Mutations in a minibinder against a DUF1643 domain-containing protein

The target was a DUF1643 domain-containing protein from Clostridioides.

Target sequence: MYKNDYNKELVRGKIIITIKGNERFLLQIPYNRAKTSNEKATIIMKNPSYANANRSDQTTNRVISYIYDKFKDVGTLSIVNLFTMITPKSEELKDFIEYNNSVSWQRNKEIIKNECSNSNYIIFAWGDDVVSEHRDRENEALKIVKELKRQPYCINTLTKKGFPRHPLINKNMDFNFYKDELKRWMQERNYFI

Starting binder sequence: MSEELLEKIFLVIEFFFERNADTFDDVAEFYENGKMDDEDVIEVMEDFFQELLGEIEFFLENQ

All structures were modeled, and the effects on binding are computed estimates that have not been tested by experiment.

(1) D22->K, in the binder's first helix, seemed to hurt predicted binding relative to the starting design. The aspartate had rested against target D128 and hydrogen-bonded to its backbone. The lysine design could not be placed reliably on the target, so its contacts were unknown. The charge reversal or the longer side chain may have been responsible, and D22 was retained.

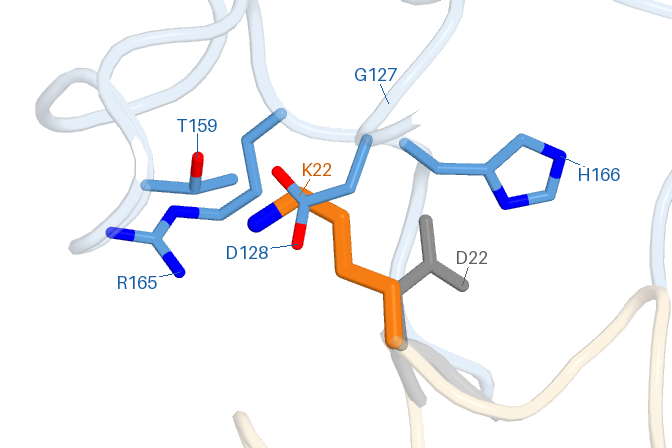
D22->K laid onto the earlier design's pose, with the old side chain in gray, the new one in orange, and target G127, D128, T159, R165 and H166 in blue. Each close-up shows one of several predicted models, with close polar atoms joined by dashes; only those that persist from model to model count as bonds in the text.

(2) The predicted effect of E57->V, in the second helix, was negligible. The glutamate had formed a salt bridge with target R55, whereas valine made no lasting contact. The bridge appeared dispensable, perhaps because binder E61 also paired with that arginine. The mutation was not adopted.

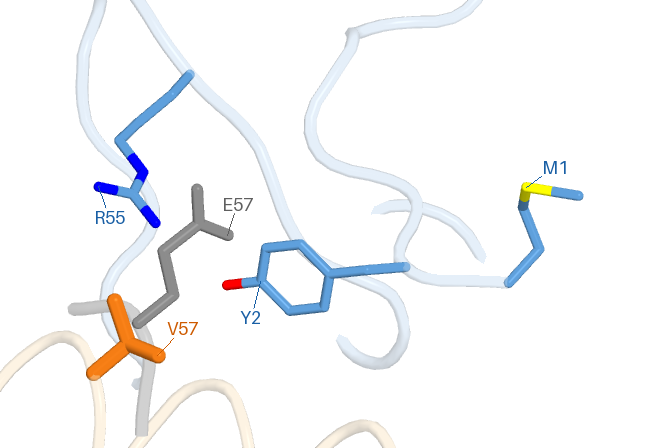
E57->V beside target M1, Y2 and R55.

(3) E51->N, also in the second helix, was a computed improvement. The glutamate had hydrogen-bonded to the backbone of target T59 but lay close to the negatively charged target D57. Asparagine still bonded to T59 and carried no charge, which probably relieved the repulsion. Elsewhere, binder D22 gained a salt bridge with target K46, and binder E14 and F15 met target F96 and M85, respectively. This became the best design so far.

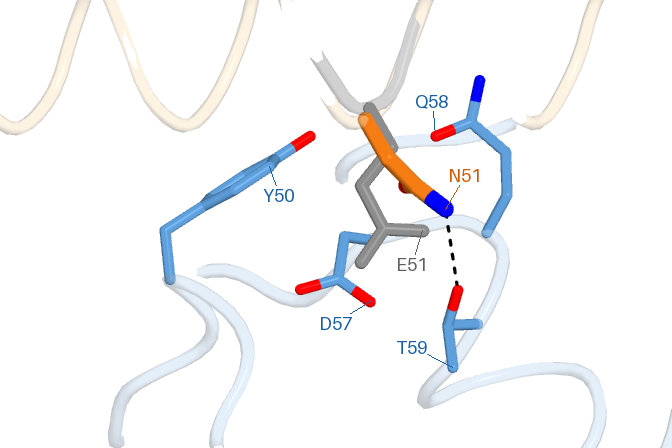
E51->N, with the old binder laid onto the new pose, near target Y50, D57, Q58 and T59.

(4) The binding prediction for E18->G, in the first helix, was a loss. The glutamate had lain against target V131, while glycine only grazed target V130. Binder contacts with target L93 and F96 also disappeared. Glycine offers no side chain for packing and tends to destabilize helices, and either could have contributed. E18 was kept.

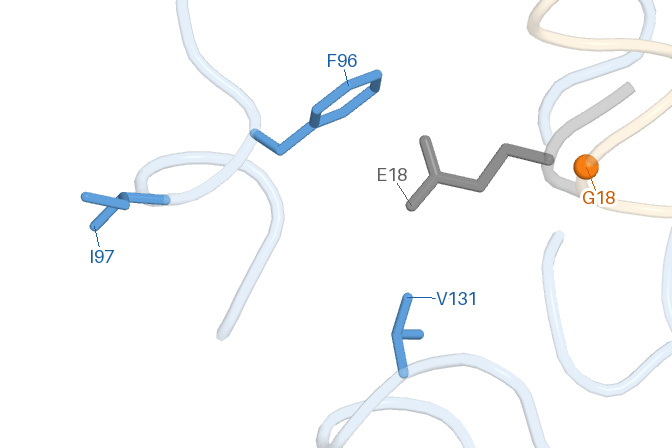
E18->G with target F96, I97 and V131.

(5) The model suggested that M36->F, in the loop between the helices, left affinity higher than before. Methionine had only brushed target L168, whereas phenylalanine packed against both L168 and I169. Its broad, nonpolar ring probably covered this hydrophobic patch more fully. Binder D40 also reached target I169, and binder E43 gained a salt bridge with target R62, although the bridge from binder D25 to target K161 was lost. F36 was carried forward with N51.

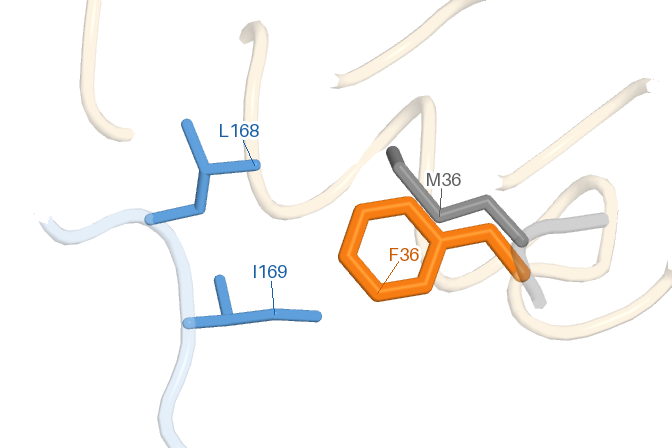
M36->F beside target L168 and I169.

(6) F36->Y appeared to weaken modeled binding compared with the best design so far. Tyrosine still lay against target L168 and I169, so the ring's own contacts did not explain the result. Its added hydroxyl may have been poorly suited to the nonpolar patch. Elsewhere, binder R19, D22 and D40 lost contacts with target M85, K46 and I169, respectively. The mutation was discarded.

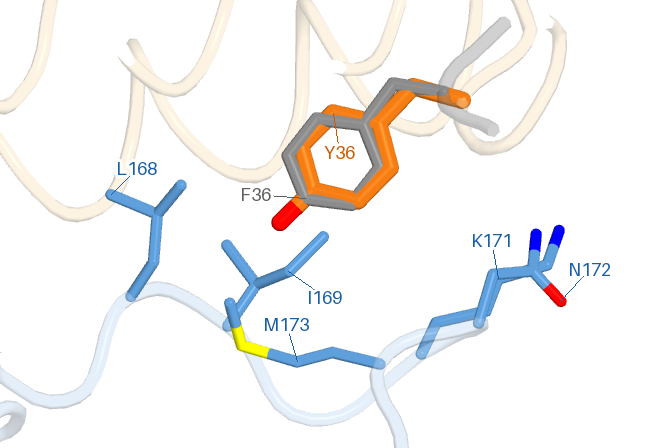
F36->Y among target L168, I169, K171, N172 and M173.

(7) The estimated effect of E57->Q on binding was essentially null. Glutamine gave up the salt bridge with target R55 and made only glancing contact with target Y2. Together with the valine result, this suggested that the position needed neither its charge nor a particular shape. E57 remained in place.

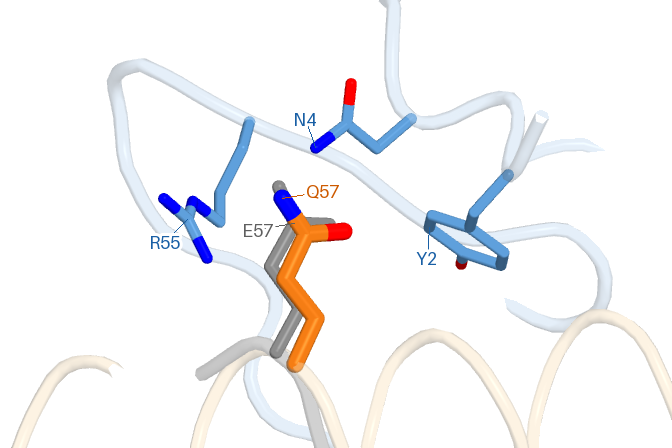
E57->Q near target Y2, N4 and R55.

(8) F36->I was a predicted setback. Where phenylalanine had covered target L168 and I169, isoleucine scarcely reached I169, and binder D40 and E43 also lost their packing against that residue. Since methionine and isoleucine both fared worse than phenylalanine, hydrophobicity alone seemed insufficient, and the reach of the ring probably mattered too. F36 was kept.

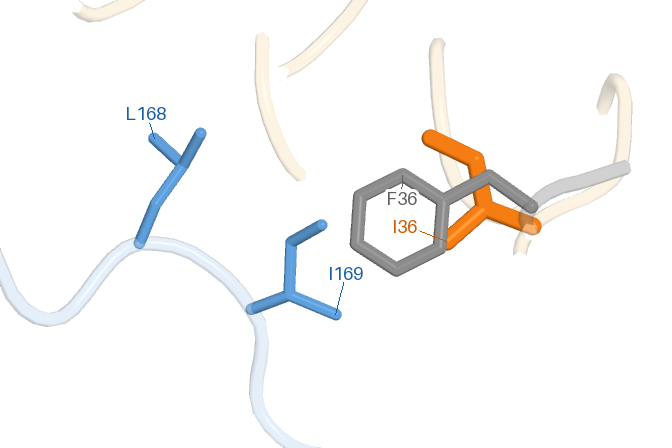
F36->I with target L168 and I169.

(9) For K8->E, in the first helix, the binding prediction was a gain. Lysine had hydrogen-bonded to target S90 and packed against it. Glutamate preserved both interactions and added packing against target L93, while binder E55 gained a hydrogen bond to the backbone of target Y50. A negative charge may better suit a target segment containing K89 and K94, although no salt bridge to either appeared. E8 joined F36 and N51 in the best design so far.

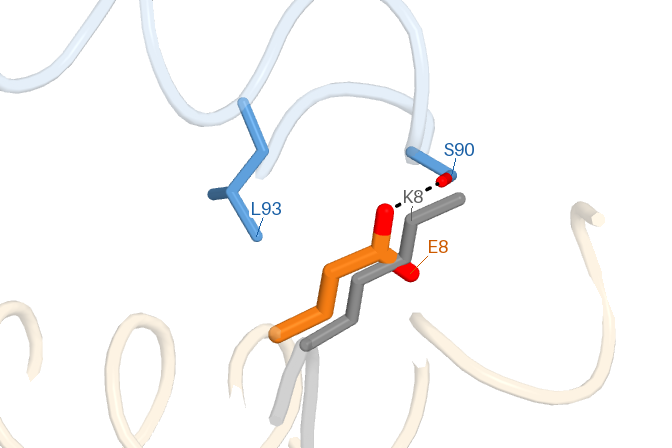
K8->E beside target S90 and L93.

(10) The model indicated that F59->T, late in the second helix, left affinity far lower than before. The phenylalanine had nestled against target T87, S90 and L93, and the small, polar threonine held no stable contact. Binder E8 and V12 also lost their packing against target L93. The ring probably anchored this end of the interface, and new contacts elsewhere did not compensate for it. F59 was retained.

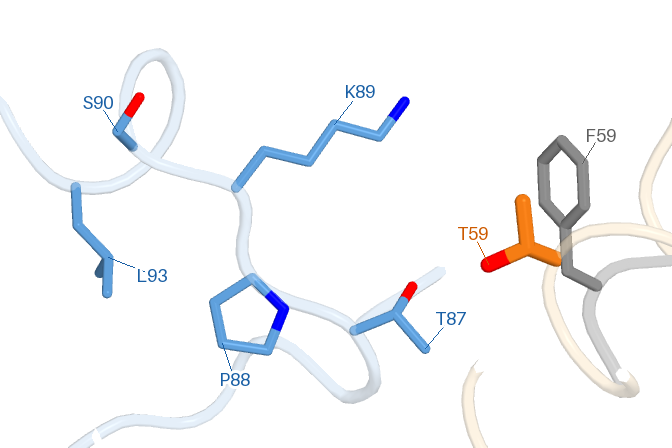
F59->T with target T87, P88, K89, S90 and L93.

(11) E55->S, in the second helix, seemed not to matter for predicted binding. The glutamate had packed against target Y50 and hydrogen-bonded to its backbone and to target T87, while serine only skimmed both residues. New packing by binder F15, E18 and R19 against target P88, V131 and F83, respectively, may have offset the loss. The best design so far was unchanged.

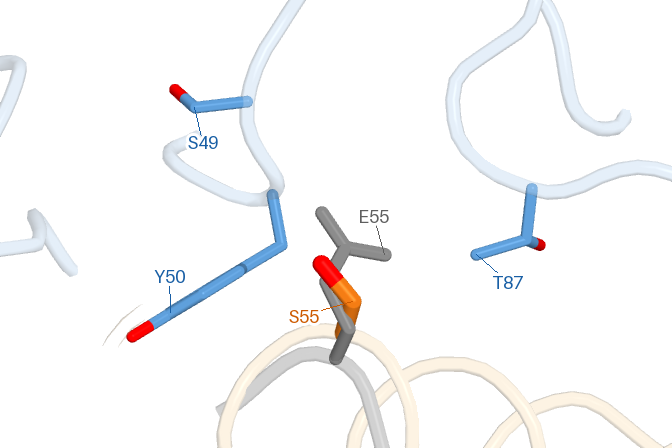
E55->S near target S49, Y50 and T87.

(12) The computed effect of K35->V, in the connecting loop, was strongly unfavorable. The lysine's backbone had hydrogen-bonded to target N172, and valine made no persistent contact. Farther away, binder E8 and L11 lost their packing against target L93. One backbone bond hardly explained so large a drop, but the branched valine may have altered the loop's shape and thus the seating of the helices. K35 was kept.

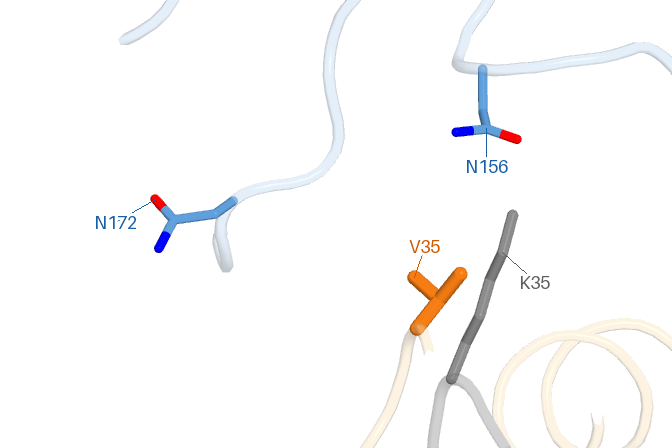
K35->V beside target N156 and N172.

(13) N62->D, near the binder's C-terminus, amounted to a setback in the model. Asparagine had made marginal contact with target K89, and aspartate packed against it without forming a salt bridge. That local change did not account for the outcome, which may instead have reflected binder E8 losing its hydrogen bond to target S90 and its packing against target L93. The mutation was dropped.

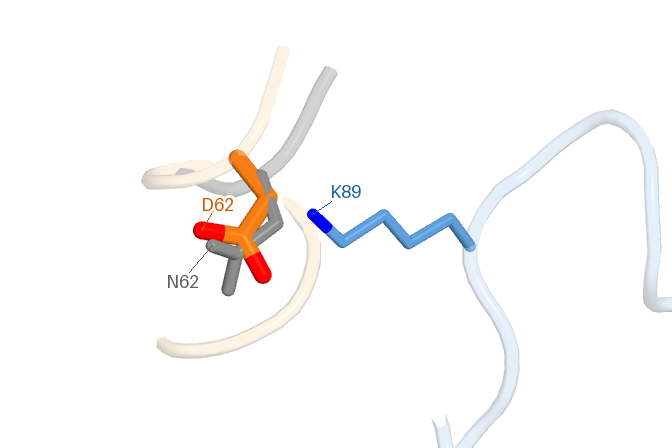
N62->D beside target K89.

(14) The prediction for R19->M, in the first helix, was a loss of binding. Arginine had hydrogen-bonded to target N47 and to the backbone of target P48 and M85. Methionine packed against target K46, N47 and F96 but hydrogen-bonded only through its own backbone, to K46. Salt bridges from binder D22 and E32 to target K160 or K46 also disappeared. Nonpolar packing apparently could not replace the arginine's polar network, and R19 stayed.

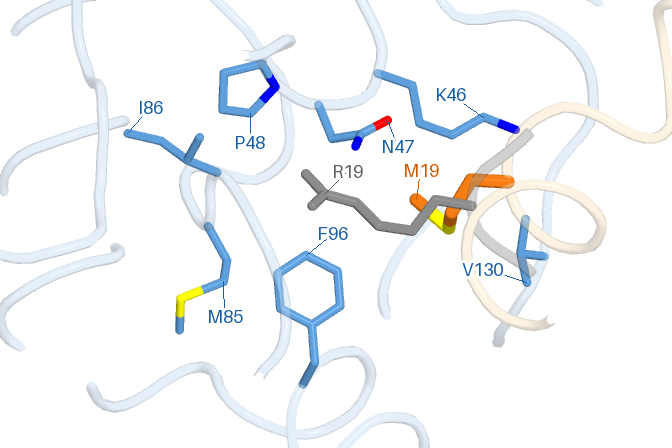
R19->M among target K46, N47, P48, M85 and F96.

(15) The model suggested that E55->T raised affinity above that of the best design so far. Threonine gave up the glutamate's hydrogen bonds to target Y50 and T87 and packed against T87 instead. Binder F15 gained contact with target P88, and binder R19 lost its bond to target M85 but formed a salt bridge with target E98. Because serine had been neutral here, threonine's extra methyl group plausibly supplied the useful fit. The mutation was kept.

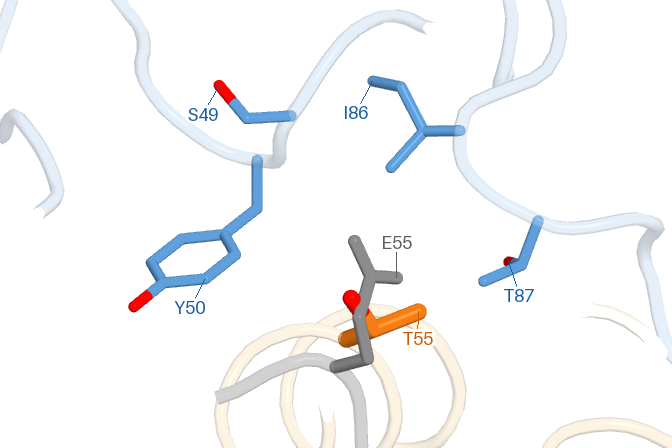
E55->T with target S49, Y50, I86 and T87.

The best design overall carried K8->E/M36->F/E51->N/E55->T. It was predicted to bind far better than the starting design, and its interface was modeled with confidence.

Final binder sequence: MSEELLEEIFLVIEFFFERNADTFDDVAEFYENGKFDDEDVIEVMEDFFQNLLGTIEFFLENQ

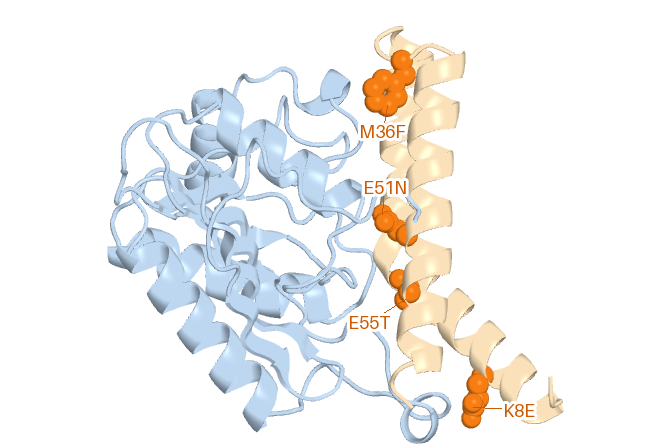
The final complex, with the target in pale blue, the binder in pale orange, and the side chains of K8->E/M36->F/E51->N/E55->T as orange spheres.

The predictions favored a binder with phenylalanine at two patches: F36 against target L168 and I169, and F59 against target T87, S90 and L93. Along the binder's second helix, they favored neutral N51, bonded to target T59 near the acidic target D57, and compact T55 against target T87. In the first helix, they favored E8 at target S90 and L93, E18 at target V131, R19 at target N47 and E98, and D22 at target K46. Further binder carboxylates paired with target R62, K160 and R165, but their contributions were not tested. Binder position 57 tolerated the loss of its charge.

The mutations most strongly disfavored were threonine in place of binder F59 and valine in place of K35 in the loop. The predictions also argued against tyrosine or isoleucine at binder position 36, glycine at 18, methionine at 19, lysine at 22 and aspartate at 62.